User: What surface does this minibinder cover on its target, a long-chain-fatty-acid--CoA ligase from Strongyloidea, possibly just one domain of it?

Target: MSYREVEAKVSVVAAGLKDLATGDEPKVVIFAETRAHWLITALACFRANIPIVTVYATLGEDAIAHAIDETGSSILVTSSELLVKVVNLGKRCASLHTLVYFPKVDKAAPEPDLTQFQYVYIT

Starting binder: SAPDFAQLPFGKDMLEYLEKEGVEPLREFVIDQLEELGVEPEDAIVDRLAQEMIDAAKKIANQ

The two are predicted to dock like this:
Amino acid sequence: MSYREVEAKVSVVAAGLKDLATGDEPKVVIFAETRAHWLITALACFRANIPIVTVYATLGEDAIAHAIDETGSSILVTSSELLVKVVNLGKRCASLHTLVYFPKVDKAAPEPDLTQFQYVYIT
Amino acid sequence: SAPDFAQLPFGKDMLEYLEKEGVEPLREFVIDQLEELGVEPEDAIVDRLAQEMIDAAKKIANQ
Repeated sequence: MSYREVEAKVSVVAAGLKDLATGDEPKVVIFAETRAHWLITALACFRANIPIVTVYATLGEDAIAHAIDETGSSILVTSSELLVKVVNLGKRCASLHTLVYFPKVDKAAPEPDLTQFQYVYIT
Repeated sequence: SAPDFAQLPFGKDMLEYLEKEGVEPLREFVIDQLEELGVEPEDAIVDRLAQEMIDAAKKIANQ
């Protein structure tokens, strides 16, 4: 793809995140392995003036919840492969209300139940 | 290869690493991300994105 196409995706994601980022100090936690979608997400947050919180992709649910609670983050961005680790965080983390995730490369496995989130996925 | 800046705590920790090691590892990270997207990692684009990451990290570190 061209860089112009990257900028277009960044602009779309930034607009979406800005609409989802409610409250007085919205923050985005990025819980994902290194991927090109990470760059698009990070740039979108910078353009929307939303602070990012990065966490190691190897963290367990308790450590992720602690990071969200400590920062008061409202939005979690993750990969489809990591969804199973975060599915219960909406119940645990009072500040967290929105889940954004990348689509699976392989669509063989069903999606977990995410009804407790407002969610968007990035194509 | 460059450190995994996607997982390093963003903000003060990243800035301290760059102060010690210079900006080239961050530029390599940006190059790798662009190449995964199939984007030509032209120096002007890479430098602009690396600087944007540095500016964002400074903003977080000053909170």

Reply: It covers the target's N-terminus, the helix running from R35 to R47, and the following loop and strand. The binder meets these with its opening loop and its second and third helices. All structures and effects on binding here are a model's predictions, plausible but unmeasured.

User: What does the binder mutation L37->F do?

Reply: L37 rests against target M1, V6 and A36, with a backbone hydrogen bond to M1. The variant is expected to be a weaker binder. Phenylalanine also reaches target I40 but loses that bond, so the ring may be too bulky here.

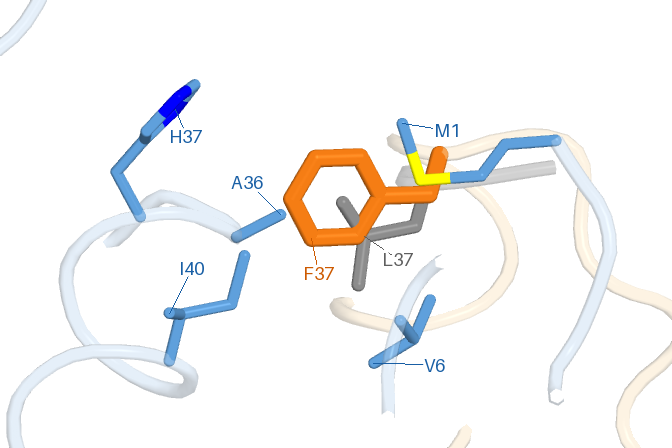
L37->F beside target M1, V6, A36 and I40, with the old side chain gray, the new one orange and target residues blue. Throughout, dashed lines are the polar contacts of just the one model drawn; the text counts only contacts that most of the models share.

User: And A6->W/D55->F?

Reply: A6 lies against target T34 and W38, and its backbone hydrogen-bonds to W38; D55 has no steady partner. Predicted binding is much weaker. Tryptophan trades those contacts for target R35, perhaps displacing the loop, while F55 finds no lasting contact.

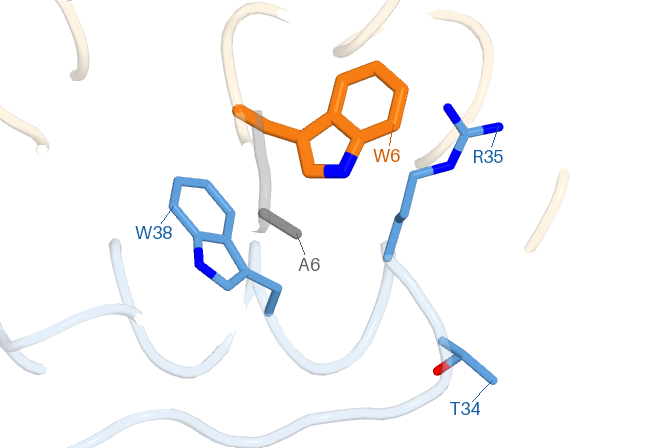
A6->W near target T34, R35 and W38.

User: What about Q7->R/E52->W?

Reply: Q7 touches target Y56 and hydrogen-bonds to the A57 backbone. E52 meets target F46 and forms a salt bridge with R47. This variant comes out far behind in the prediction. The model cannot place it reliably; losing the salt bridge is one possible cause.

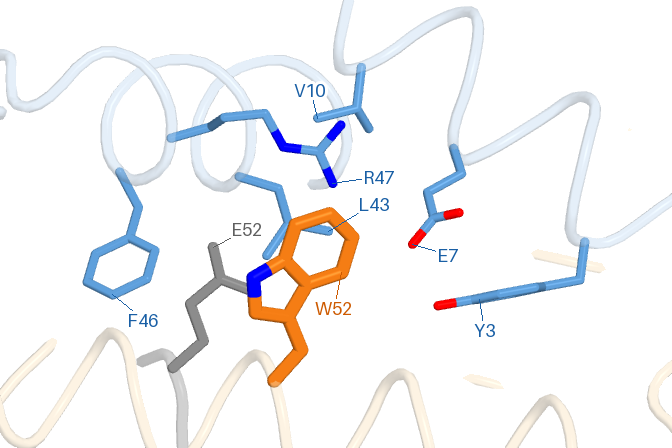
E52->W near target L43, F46 and R47.

User: How does D4->E/K59->Y fare?

Reply: D4 hydrogen-bonds to target T34, and K59 to target N49. The modelled interface deteriorates sharply. Neither replacement holds a contact, and binder L8 loses its backbone bond to target T54. Either mutation could be responsible.

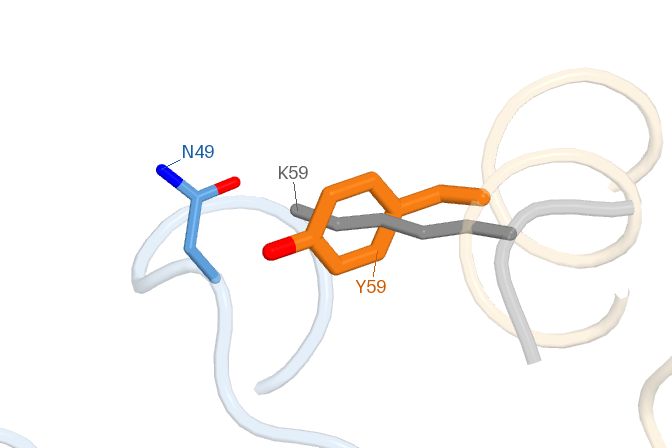
K59->Y near target N49.

User: And A6->W alone?

Reply: This again replaces the alanine beside target T34 and W38. Predicted binding is weaker, though less severely than with D55->F included. Tryptophan again meets target R35 and loses the backbone bond to W38, suggesting that the loop needs a small residue to sit close.

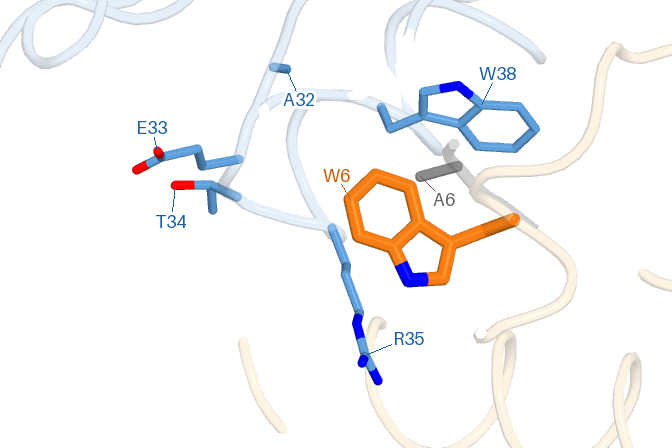
A6->W beside target T34, R35 and W38.

User: What happens with I60->N?

Reply: I60, late in the third helix, touches target P51. The prediction is essentially unchanged, so the starting sequence remains the working design. Asparagine hydrogen-bonds to the backbone of target I52, apparently an even trade for the hydrophobic contact.

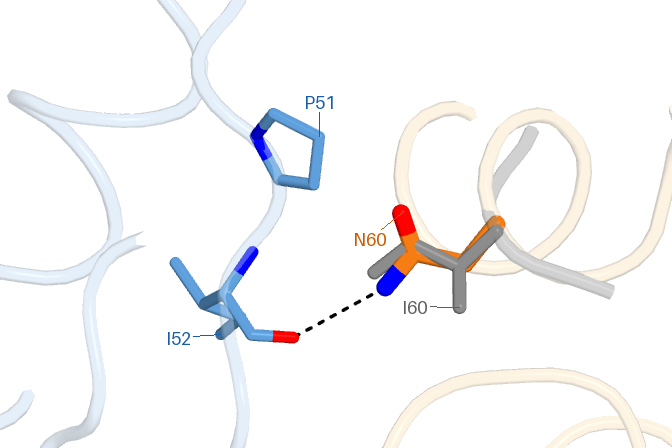
I60->N near target P51 and I52.

User: And Q33->A?

Reply: Q33, in the second helix, touches target L39 and hydrogen-bonds to its backbone. The modelled interface improves, and this becomes the working design. Alanine fits against target R35 and L39, while binder F29 and E36 make new contacts with R35. The smaller side chain probably lets the helices settle closer together.

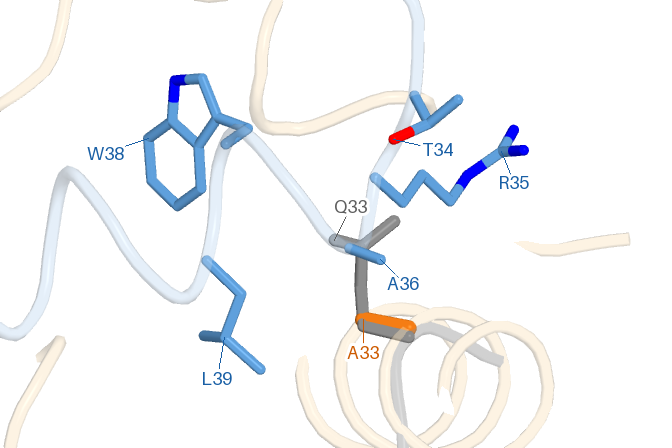
Q33->A among target R35, A36, W38 and L39.

User: With that in place, what about F10->V/A56->R?

Reply: F10 touches target W38, F46 and I52, and A56 faces F46. The pair comes out behind in the prediction. Valine keeps the same partners, and arginine adds a bond to the F46 backbone, but binder K59 loses target N49. Valine may fill the space less well, or arginine may crowd its neighbours.

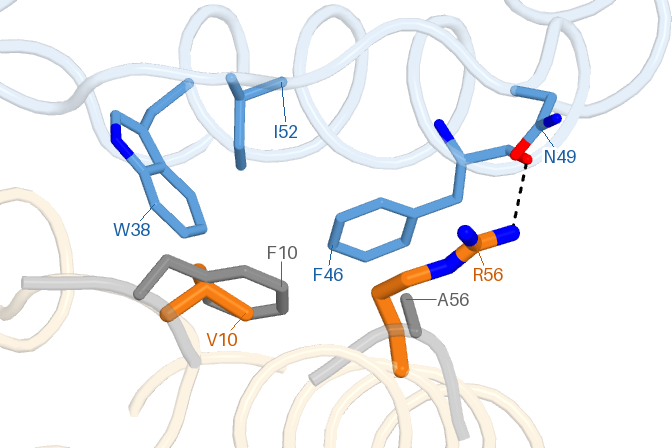
F10->V/A56->R near target W38, F46, N49 and I52.

User: And I45->K/R48->M?

Reply: Both face target Y3, with I45 against it and R48 hydrogen-bonded to it. A weaker binder is expected. Lysine still touches Y3, but methionine only grazes target E7. The lost hydrogen bond or the charge beside the ring could each contribute.

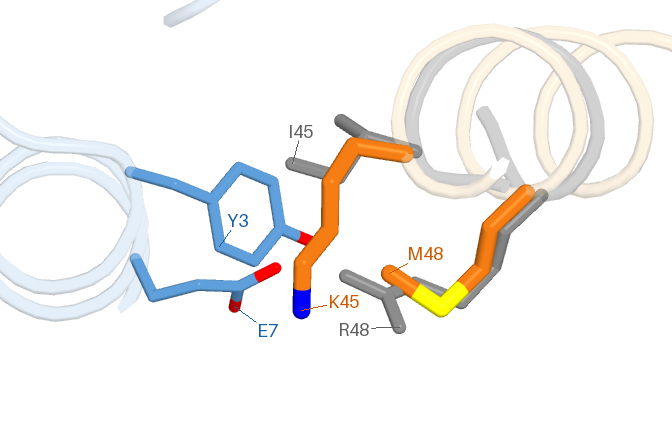
I45->K/R48->M near target Y3 and E7.

User: What does E36->L/L37->F do?

Reply: E36 touches target R35 and A36 and hydrogen-bonds to their backbone; L37 contacts target M1, V6, A36 and I40. Predicted binding is far weaker, and no trustworthy arrangement emerges. Leucine cannot make glutamate's side-chain bonds, which may compound the cost already seen for L37->F.

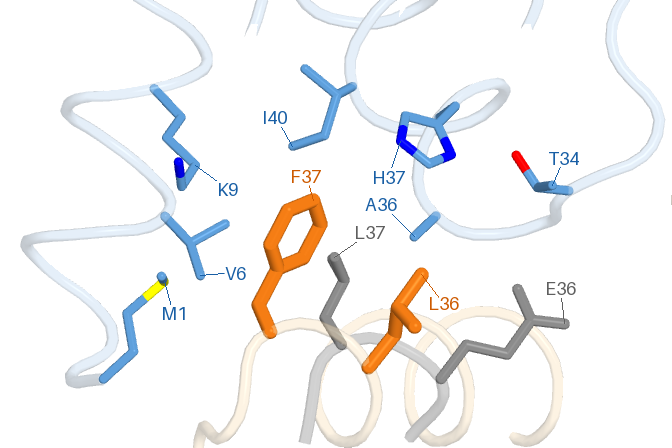
E36->L/L37->F near target M1, V6, A36 and I40.

User: How about L34->A/E36->D?

Reply: L34 has no steady target contact, while E36 holds the backbone of target R35 and A36. The modelled interface deteriorates greatly. Aspartate forms a salt bridge with R35 but loses the backbone bonds, perhaps because it is too short. L34->A might also loosen the binder's own core.

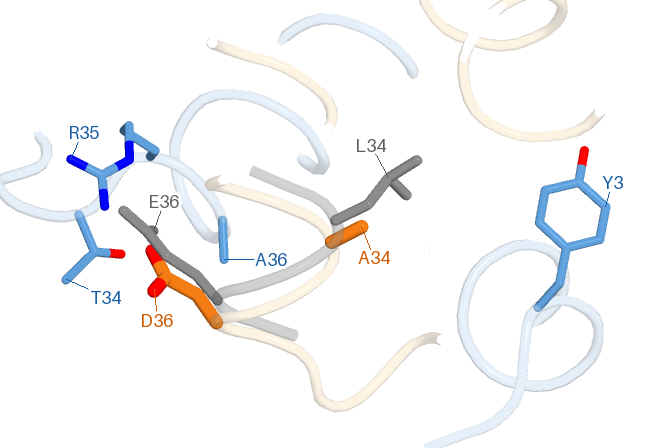
L34->A/E36->D near target Y3, R35 and A36.

User: And L37->V/K59->D?

Reply: L37 spans target M1, V6, A36 and I40, and K59 bonds to target N49. Predicted binding is weaker. Valine retains only M1, apparently lacking leucine's reach, and aspartate loses N49, so both may contribute.

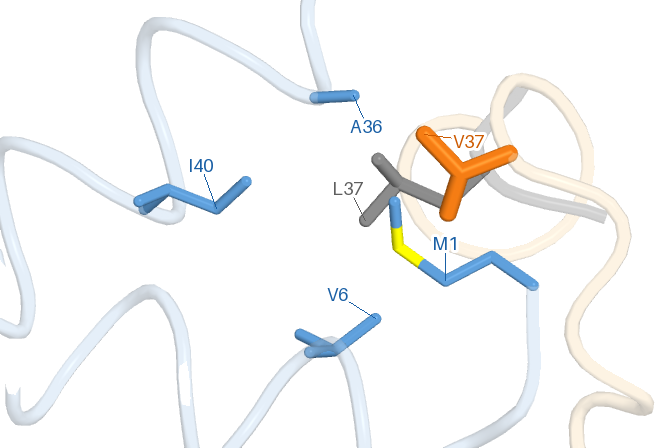
L37->V near target M1, V6, A36 and I40.

User: What about K59->Y/I60->N?

Reply: K59 bonds to target N49, and I60 has no steady partner in the working design. This variant comes out ahead in the prediction, and both mutations are kept. Tyrosine lies against target F46 and N49 and bonds to the N49 backbone, while asparagine bonds to the backbone of target I52. Together they may secure the helix's end. Neither helped in its earlier setting, so the pairing or the A33 background may matter.

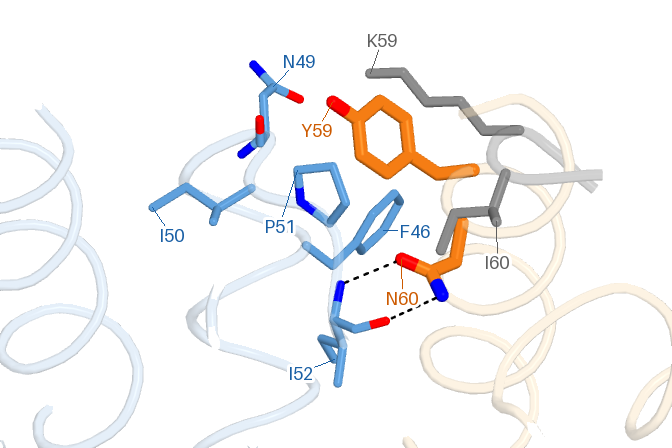
K59->Y/I60->N beside target F46, N49, P51 and I52.

User: And E36->K/Y59->K?

Reply: E36 bonds to the backbone of target R35 and A36, and Y59 covers target F46 and N49. The variant is expected to be a weaker binder. K36 only brushes A36, plausibly repelled by R35, while K59 bonds to N49 but misses F46. Their shares of the loss are unresolved.

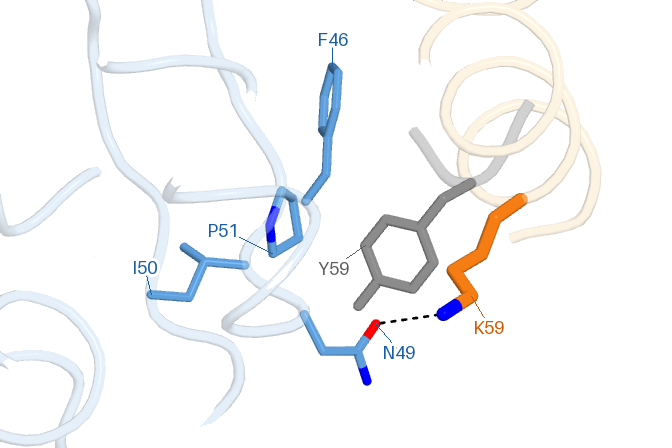
Y59->K near target F46 and N49.

User: What does Q63->Y do?

Reply: Q63, the binder's final residue, touches target P51. The modelled interface deteriorates. Tyrosine keeps P51 and adds target K27, so the contacts do not explain the result.

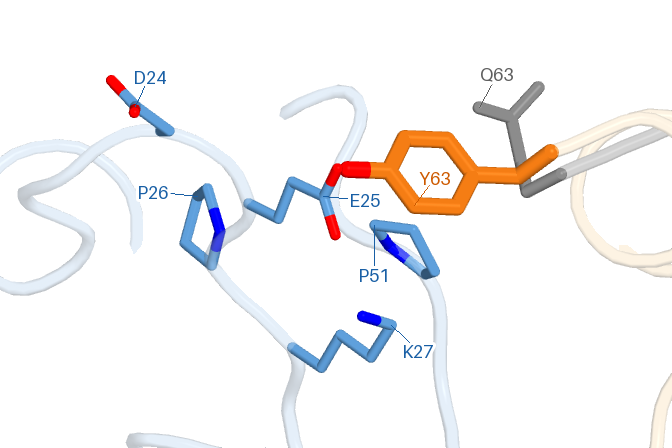
Q63->Y near target K27 and P51.

User: And P9->G/D55->F?

Reply: P9 grazes target T54, and D55 now lies against target F46. Predicted binding is stronger, and the pair joins the working design. Both replacements keep the same partners. An aromatic ring may suit F46 better than a carboxylate, or glycine may relax the loop. F55 made no steady contact when paired with A6->W, so any benefit probably depends on its surroundings.

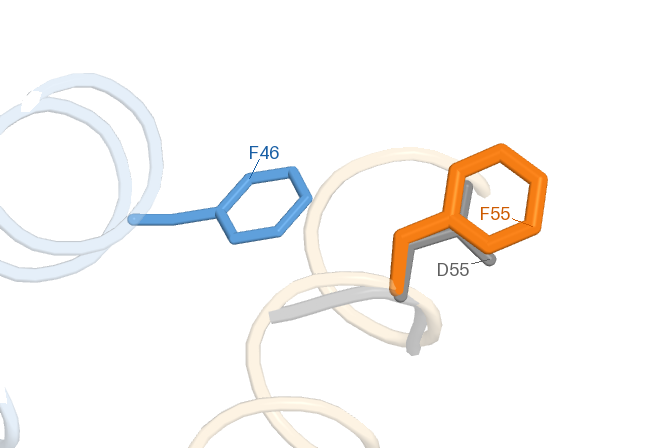
D55->F beside target F46.

User: How does V39->G/R48->Y fare?

Reply: V39, in the loop after the second helix, covers target M1, S2 and Y3; R48 now only skims Y3. The variant falls behind in the prediction. Tyrosine rests against Y3, but glycine keeps just a faint contact with M1. Uncovering the target's N-terminus may outweigh the added ring contact.

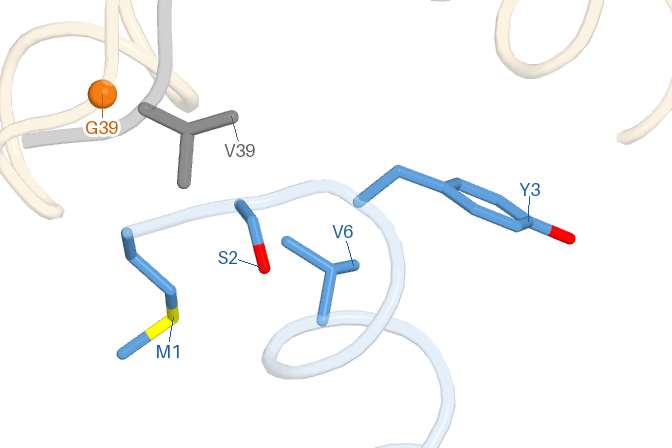
V39->G near target M1, S2, Y3 and V6.

User: And F5->I/F10->D?

Reply: F5 brushes target W38, while F10 sits against target W38 and I52. A much weaker binder is expected. Isoleucine makes fuller contact with W38, but aspartate scarcely reaches I52, and binder E52 and F55 lose target F46. A charge on this hydrophobic patch is the likeliest cause, though it is not tested alone.

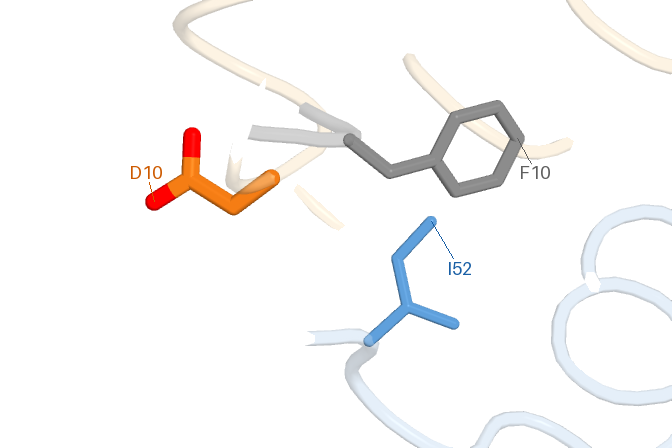
F10->D near target I52, with the old binder superimposed on the new pose.

User: Which design is best overall, and what does this target want?

Reply: The best carries Q33->A/K59->Y/I60->N/P9->G/D55->F. It comes out far ahead of the start in the prediction, with a confidently modelled interface.

Final binder: SAPDFAQLGFGKDMLEYLEKEGVEPLREFVIDALEELGVEPEDAIVDRLAQEMIFAAKYNANQ

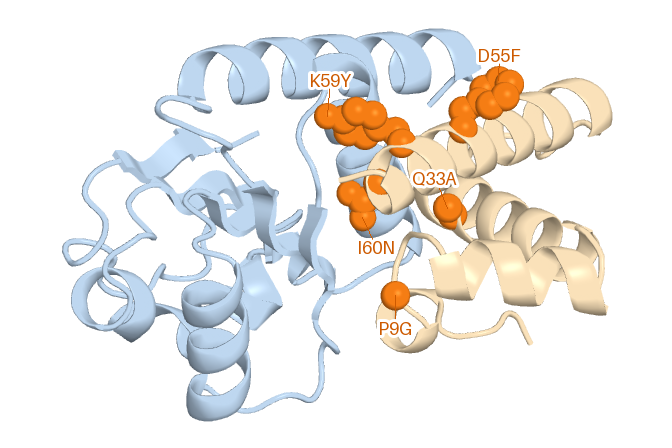
The final complex, with the target pale blue, the binder pale orange and the changed side chains as orange spheres.

The predictions favor hydrophobic cover along the target's central helix: binder F10, F29 and M53 around target W38, and binder F55, A56 and Y59 around target F46. At the target's N-terminal end, they favor a medium-sized leucine at binder position 37, with binder V39, I45 and L49 covering target Y3. Small residues suit binder positions 6 and 33.

The favored designs also keep well-placed polar groups: binder E36 at the backbone of target R35 and A36, binder D32 and E52 paired with target R35 and R47, and binder N60 at the backbone of target I52.

The predictions argue most directly against bulky rings at binder positions 6, 37 and 63. Evidence from paired mutations also cautions against replacing binder E36 or E52, shrinking L37 or V39, or putting a charge at position 10.